Scientist: The target is the DUF4440 domain-containing protein from Bacteroidota, and the binder is a 67-residue minibinder.
Target sequence: MNKKNYFHIATAFIALSLFSVACSSPAPEEAAVPEAMQEPIAATPDMAAIKAEIQALEIAWAAADNAGDVAALLAFYTDDAVSMGGDSPMAVGKAAIQKEIEASMASRPAGTTVKYEVLDVFGNENTVTEVGKTTRMDASGKVISSGKYMAVWEKRDGKYLCVADISNNDSKEN
Starting binder: MSEETLDDVIDILKEALEFVIKDPEFRKLALDLIEEFIEEVLEGGFSDDERLKKLYEAVKKAKEKLQ

In silico complex, binder last:
């Protein structure tokens, strides 16, 4: 993500002025002042439900990874997502993330599978930060490595998409 | 979050910070990302963890050098 687009503000502003005035007390001030001057006390998020929803996404993510389905893996990310492995260059945007996925697949032994386990989630319904564990197995189902990751999920159009993740391996563990 | 999970979080963030110092291409963006992750964990109830606070300070100092 290189720069912000601020051009949408002007367009939205013009579209709002097309609505006929409902006869009611007008906003007394300058246009564009949001009516919500205070945030209501946010409802306590159901973090157990959020964790289960993120775990379901991670199960689907693992299935796509195990199938070698690059398009399905990319669909979990936003267009401007950022991904960083502990010993890999940062990937910014889907094109760069695709290259990292393809490189990872090319370097792994045949028959290798992965599982992702959600350990904890933070935040609220709209923005979730996840901490998770990665387990990799060979064709016989033997664990050959493990790691951990963090991911930020944002709800966009009713769906959680990954906007950022970061990971490393437990190679120095033991 | 358990102590084992917090140890993993510290390890991820520490290794990422060490790598970012060595790779300049997206260093500012990477430091911003690491800082965001640290802030989320601090706000998640771990604001008293000395290792996490130390990493947070290190990231902020690294970002200041880029300014």
């Amino acid at each position: 993500m290189n720069k912000k687009n601020y051009f949408h503000i002007a367009t939205a502003f013009i579209a709002l002025s097309l609505f006929s005035v409902a006869c009611s007390s007008p906003a007394p001030e300058e246009a564009a002042v949001p009516e919500a001057m205070q945030e209501p006390i946010a409802a306590t998020p159901d973090m157990a439900a959020i964790k289960a929803e993120i775990q379901a996404l991670e199960i689907a993510w693992a299935a796509a990874d195990n199938a070698g389905d690059v398009a399905a893996l990319l669909a979990f990310y936003t267009d401007d997502a950022v991904s960083m492995g502990g010993d890999s260059p940062m990937a910014v945007g889907k094109a760069a993330i695709q290259k990292e996925i393809e490189a990872s697949m090319a370097s792994r032994p045949a028959g290798t599978t992965v599982k992702y386990e959600v350990l904890d989630v933070f935040g609220n319904e709209n923005t979730v930060t996840e901490v998770g564990k990665t387990t990799r197995m060979d064709a016989s189902g033997k664990v050959i490595s493990s790691g951990k990751y963090m991911a930020v999920w944002e709800k966009r159009d009713g769906k959680y998409l990954c906007v950022a993740d970061i990971s490393n391996n437990d190679s120095k563990e033991n | 979050m358990s102590e084992e999970t917090l140890d993993d979080v510290i390890d991820i963030l520490k290794e990422a910070l060490e790598f970012v110092i060595k790779d300049p291409e997206f260093r500012k963006l990477a430091l911003d990302l690491i800082e965001e992750f640290i802030e989320e964990v601090l706000e998640g109830g771990f604001s008293d963890d000395e290792r996490l606070k130390k990493l947070y300070e290190a990231v902020k100092k690294a970002k200041e050098k880029l300014q």
Both the structures and the verdicts on binding here come from computation, not from measurement. The first candidate carries two substitutions in the binder, E15D on helix 1 and E40R on helix 2. How does it compare with the starting design?

Colleague: Predicted binding is improved, so both substitutions are carried forward and this candidate becomes the reference. In the old model, binder E15 hydrogen-bonds to target N168 and also touches G86. D15 keeps the bond to N168 but loses the G86 contact. At position 40, E40 only lies against target T129, whereas R40 hydrogen-bonds to T127 and T129 and also reaches V152. A longer side chain that can bond to polar threonines probably suits this spot, but the two changes came together, so neither can claim the gain.

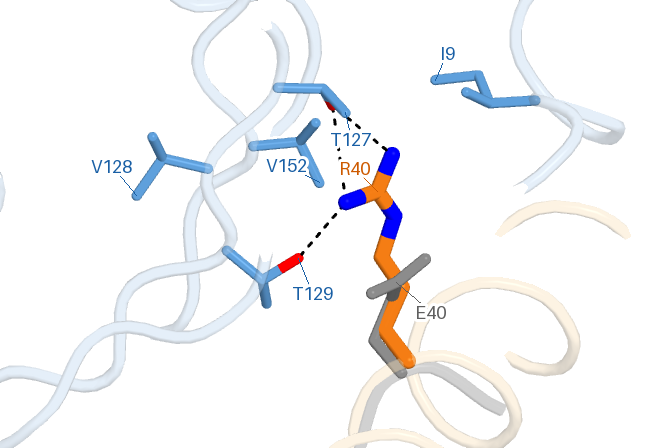
Close-up of E40R, with the old side chain in gray, the new one in orange, and target residues including T127, T129 and V152 in blue. The close-ups each come from a single predicted structure, whose polar contacts are dashed; the discussion ignores those that don't recur across predictions.

Scientist: Next, two substitutions on helix 2 of the reference: L33E and F37L. What happens?

Colleague: Predicted affinity decreases by a large margin, and the reference stays as it is. In the reference, L33 sits among target F7, V82 and M90, while F37 fills a broad patch formed by T129, M150, A151, V152, A164, D165 and I166. The candidate can't be placed reliably, so its new contacts can't be read. One likely factor is that E33 would bring a negative charge into greasy surroundings. F37L also gives up an aromatic ring, and the pair doesn't show which change does the harm.

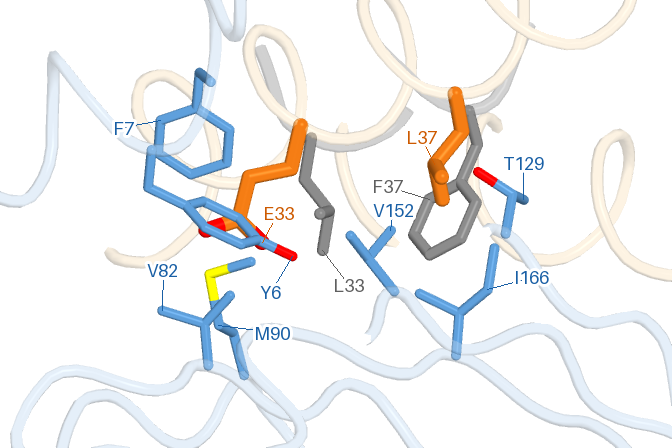
Close-up of L33E and F37L, with the variant laid onto the earlier design's pose and target residues including F7, V82, M90, V152 and I166 drawn.

Scientist: Now a single substitution in the loop between the first two helices, F26L. Does a smaller hydrophobic residue serve there?

Colleague: No, predicted binding is reduced, and strongly. F26 rests against target M90 and V92 in the reference, which is retained. With L26 the model no longer settles on a trustworthy arrangement. Leucine is still hydrophobic, so greasiness alone doesn't seem to be enough; the size or flat aromatic character of phenylalanine probably matters against these two residues.

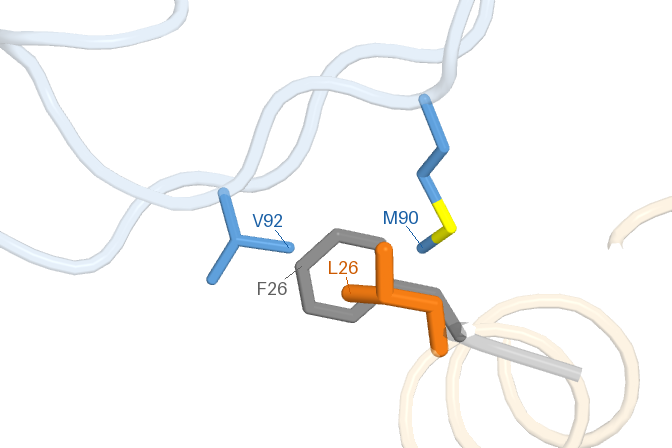
Close-up of F26L beside target residues M90 and V92.

Scientist: L29I is the next candidate, near the start of helix 2. It swaps one hydrophobic side chain for another of the same size. What is the verdict?

Colleague: Predicted affinity falls far below that of the reference, so L29 stays. That leucine touches target F7, M90 and V92. For I29 there is no dependable pose to compare. Since both residues have the same number of atoms and similar polarity, the difference presumably lies in shape: isoleucine branches right beside the backbone, leucine one carbon further out.

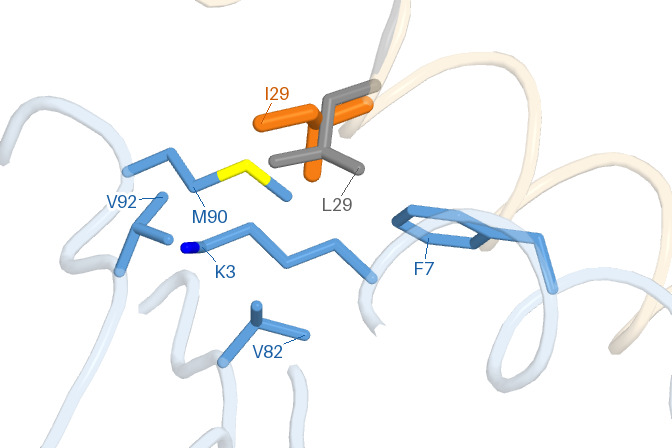
Close-up of L29I, with the variant laid onto the earlier design's pose and target residues K3, F7, V82, M90 and V92 drawn.

Scientist: Further along helix 2, I34V trims a side chain by one carbon. Where does that leave the design?

Colleague: With improved predicted binding; V34 joins the reference. The contacts don't explain why. I34 has no lasting contact with the target in the previous model, and V34 only grazes M84. Over on helix 1, binder L13 even loses its contact with M150. All that can be said is that the smaller residue is well accepted here.

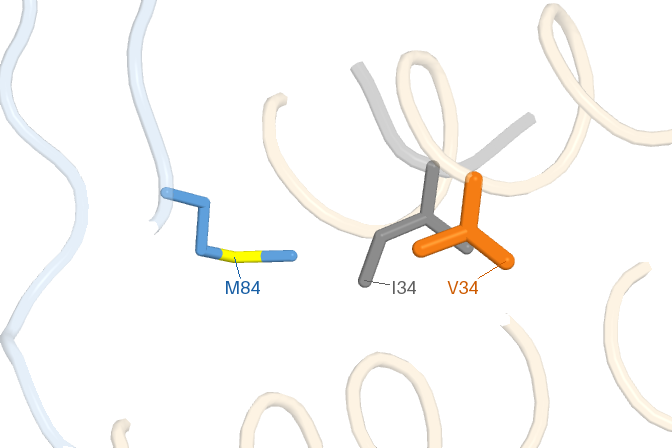
Close-up of I34V beside target residue M84.

Scientist: The next candidate pairs V9F on helix 1 with D32S on helix 2. One adds bulk and an aromatic ring, the other removes a charge. How does the pair fare?

Colleague: Poorly: predicted binding is much reduced, and neither substitution is kept. V9 nestles against target V131 and M150 in the reference, while D32 has just a faint contact with F7. The candidate yields no pose worth trusting. Phenylalanine may be too large for the space that valine occupies, though the pairing with D32S leaves that unproven.

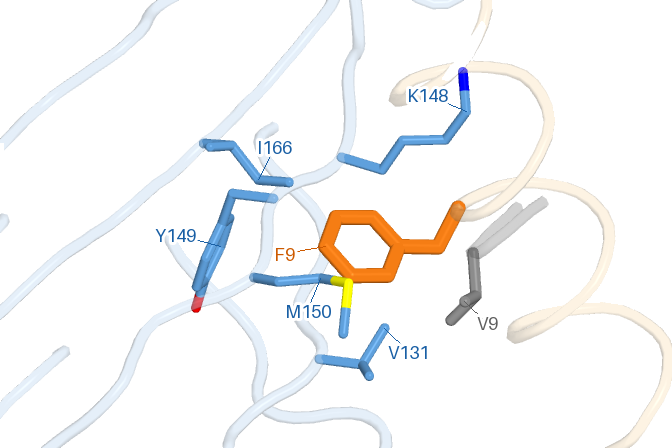
Close-up of V9F, with the variant laid onto the earlier design's pose and target residues V131, K148, Y149, M150 and I166 drawn.

Scientist: E36D, on helix 2, keeps the negative charge but shortens the side chain. What does that do?

Colleague: Predicted affinity decreases sharply, and E36 remains. This is a puzzling one, because the contacts at the position itself look richer. E36 has no steady partner on the target, while D36 hydrogen-bonds to N168 and forms a salt bridge with K172. However, the whole binder adopts a different pose, so those new polar contacts come with a changed interface. They evidently don't make up for it in the prediction.

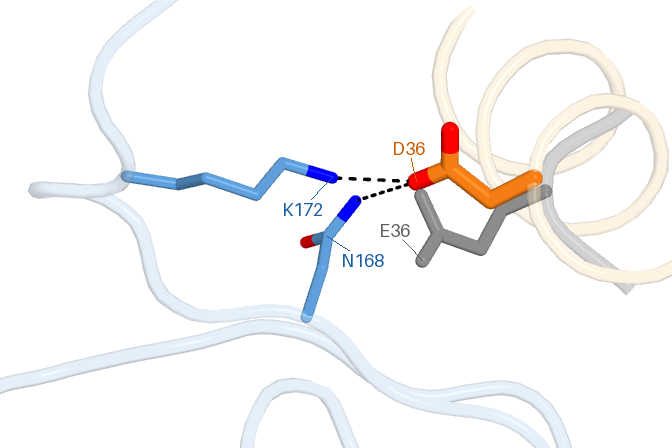
Close-up of E36D, with the old binder laid onto the new pose and target residues N168 and K172 drawn.

Scientist: Then two enlargements together: T5F on helix 1 and A30L on helix 2. Is there room for them?

Colleague: Apparently not. Predicted binding is far weaker than the reference, which carries on unchanged. T5 lies against target L119 and V131, and A30 against M90. The modelled complex becomes too uncertain to show where F5 and L30 would go. Crowding is a reasonable suspicion, as both side chains grow, but either one could be responsible.

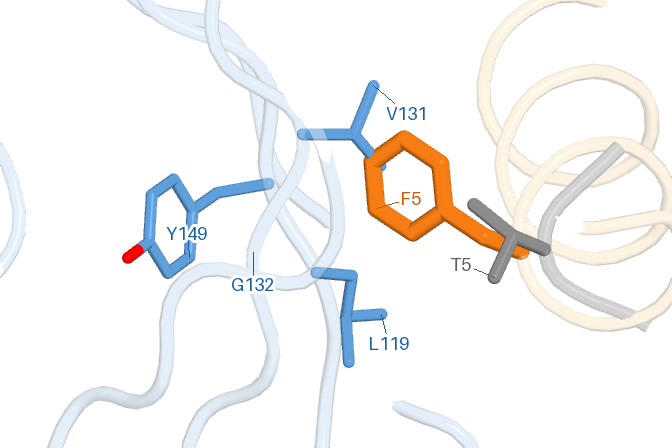
Close-up of T5F, with the variant laid onto the earlier design's pose and target residues L119, V131, G132 and Y149 drawn.

Scientist: On helix 1, F19M and V20A are tried as a pair. The first replaces an aromatic ring with a flexible chain; the second shrinks a valine. What is the result?

Colleague: Predicted affinity increases by a wide margin, and both substitutions enter the reference. F19 covers target D87, S88 and P89; M19 still covers D87 and S88 but lets go of P89. V20 rests on M84, which A20 only just reaches, while binder A30 on helix 2 now gains contact with M84. A smaller residue at 20 may let helix 2 share that methionine, although the pair doesn't separate this from the effect of M19.

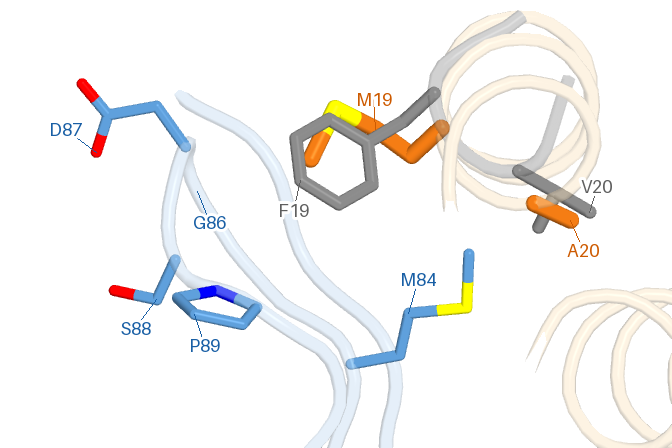
Close-up of F19M and V20A beside target residues M84, G86, D87, S88 and P89.

Scientist: From this new reference, A16W on helix 1 comes with R40L on helix 2. Does a large aromatic residue at 16 find a place?

Colleague: It finds contacts, yet predicted binding is reduced, and the reference holds. A16 has only light contact with target M84 and I166. W16 touches M84, G85 and I166, and its side chain hydrogen-bonds to the backbone of M84 and S167. Meanwhile position 40 trades T129 and V152 for F7. The binder shifts as a whole, and F26 loses V92. Tryptophan's bulk probably forces that shift, but R40L changed too.

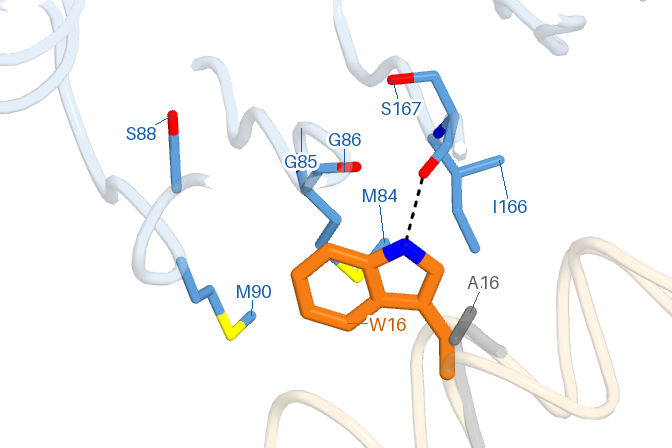
Close-up of A16W with target residues M84, G85, G86, S88, M90, I166 and S167 drawn.

Scientist: R40L appears again, this time beside D32N on helix 2. What does losing both charges cost?

Colleague: Very little: predicted binding is essentially unchanged, and the reference is kept. D32 makes a salt bridge with target K4, and N32 has no steady contact at all. R40 lies against T129 and V152, while L40 touches them lightly, along with F122. The K4 salt bridge seems to add little on balance, perhaps because it forms in water-exposed surroundings. This also makes R40L a less likely culprit in the tryptophan candidate.

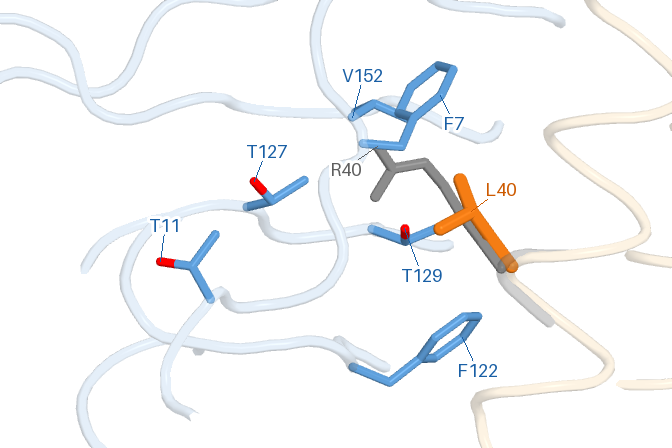
Close-up of R40L with target residues F7, T11, F122, T127, T129 and V152 drawn.

Scientist: D32N returns, now with M19Q on helix 1. Can a polar side chain stand in for the methionine?

Colleague: It can, as far as the prediction goes: affinity is computed to be about the same, and the reference doesn't change. M19 sits on target D87 and S88. Q19 turns to M84 instead, and its side chain hydrogen-bonds to the backbone of S88. The salt bridge from D32 to K4 is lost again, and R40 picks up a hydrogen bond to T127. Glutamine's polar end plausibly offsets the lost methionine contacts.

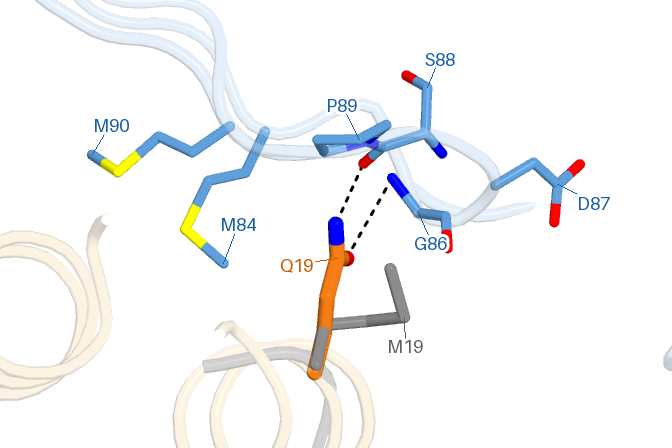
Close-up of M19Q with target residues M84, G86, D87, S88, P89 and M90 drawn, from the candidate that also carries D32N.

Scientist: And M19Q alone, with D32 left in place?

Colleague: Again there is no real difference in predicted binding, so M19 stays in the reference. Q19 touches target M84 and hydrogen-bonds to the backbone of both G85 and S88, where M19 had covered D87 and S88. With the substitution isolated, the trade of hydrophobic contact for hydrogen bonds looks like an even one.

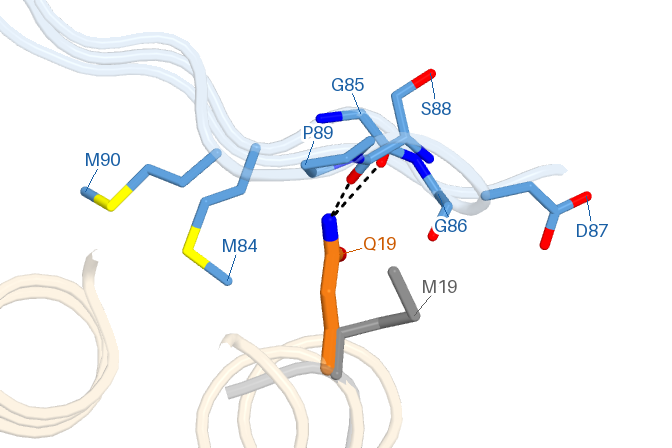
Close-up of M19Q, made on its own, with target residues M84, G85, G86, D87, S88, P89 and M90 drawn.

Scientist: What if M19Q is joined by E39L on helix 2, which swaps a charge for a hydrophobic side chain?

Colleague: Predicted affinity holds level, and the reference stands. Q19 behaves much as before, touching M84 and bonding to the backbone of S88. Neither E39 nor L39 has a steady contact with the target, which fits the flat result: a residue facing away from the interface has little direct say in binding.

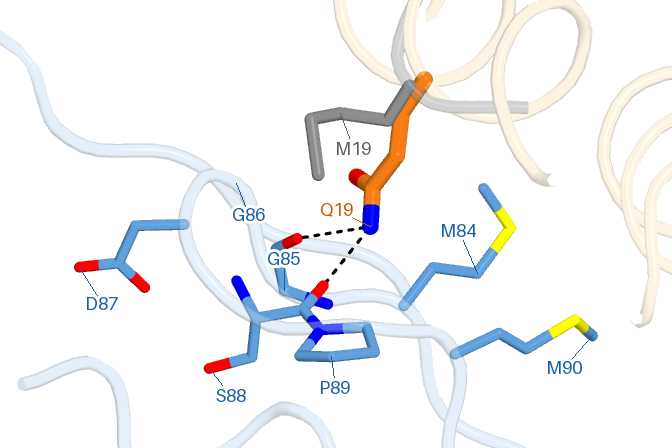
Close-up of M19Q with target residues M84, G85, G86, D87, S88, P89 and M90 drawn, from the candidate that also carries E39L.

Scientist: M19Q can also be paired with L29M. Position 29 has already seen isoleucine; how does methionine do?

Colleague: Predicted binding is unchanged within the doubt of the ranking, and neither substitution is adopted. L29 touches target K3, M90 and V92; M29 keeps the last two and drops K3. Q19 has only light contacts here, with M84, G85, G86 and S88. Methionine, like leucine, has no branch next to the backbone, which may be why it is tolerated where isoleucine isn't.

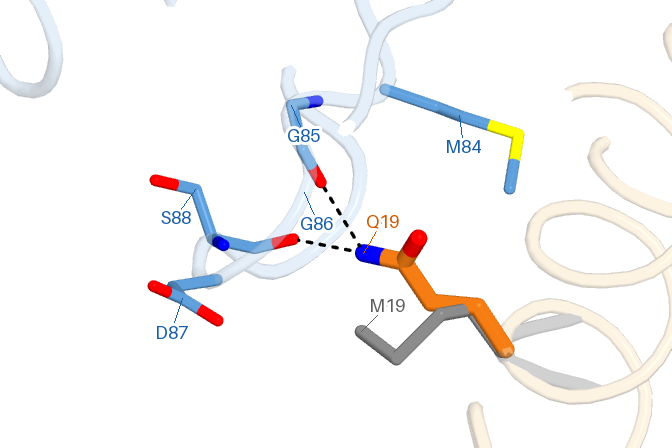
Close-up of M19Q with target residues M84, G85, G86, D87 and S88 drawn, from the candidate that also carries L29M.

Scientist: L29M once more, now with T5I on helix 1. Does a mid-sized hydrophobic residue fit at position 5?

Colleague: It appears to, with predicted affinity about equal to the reference, which therefore remains. I5 meets the same target residues as T5, L119 and V131. M29 again keeps M90 and V92 without K3, and F37 gains T129. Isoleucine is greasier than threonine but similar in shape, so it likely fills the same space.

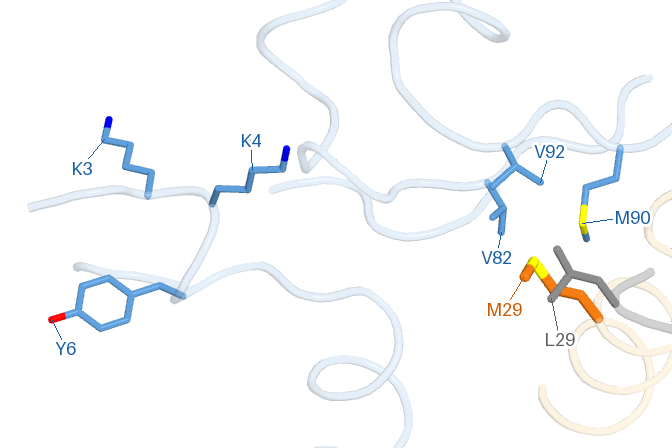
Close-up of L29M with target residues K3, K4, Y6, V82, M90 and V92 drawn.

Scientist: Which design comes out on top overall?

Colleague: The reference that took in F19M and V20A. It differs from the start by E15D, F19M, V20A, I34V and E40R, and its predicted binding is far better than the starting design's.
Final binder: MSEETLDDVIDILKDALEMAIKDPEFRKLALDLVEEFIERVLEGGFSDDERLKKLYEAVKKAKEKLQ

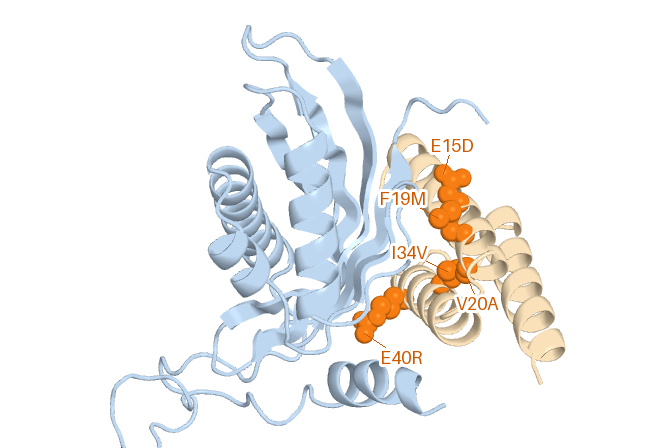
The whole final complex, with the target in pale blue, the binder in pale orange, and the side chains that differ from the start as orange spheres.

Scientist: So what does this target want from a binder?

Colleague: The predictions favor a hydrophobic core with a closely matched shape. F26 should stay phenylalanine against M90 and V92, since leucine alone fails there. Position 29 wants leucine or perhaps methionine, not isoleucine. L33 and F37 cover the large greasy patch from F7 and V82 to V152 and I166; keeping both is the safe choice, though they were only changed together.

On helix 1, V9 and T5 meet V131. Isoleucine is tolerated at 5, while phenylalanine at either position appeared only in failing pairs, so added bulk is a risk. The same caution applies to tryptophan at 16 and leucine at 30. Small residues are favored at 20 and 34, the first only as part of a pair.

Scientist: And the polar positions?

Colleague: D11 pairs with K148 and bonds to N168 in the final model, and D15 also bonds to N168; D11 was never varied, so its importance is inferred from contacts. Position 19 accepts methionine or glutamine beside S88. At 40, arginine works, and leucine seems to as well. The D32 salt bridge to K4 looks dispensable. E36 is best left alone: shortening it gains a salt bridge but moves the binder. The predictions advise against buying a new polar contact at the expense of the overall pose.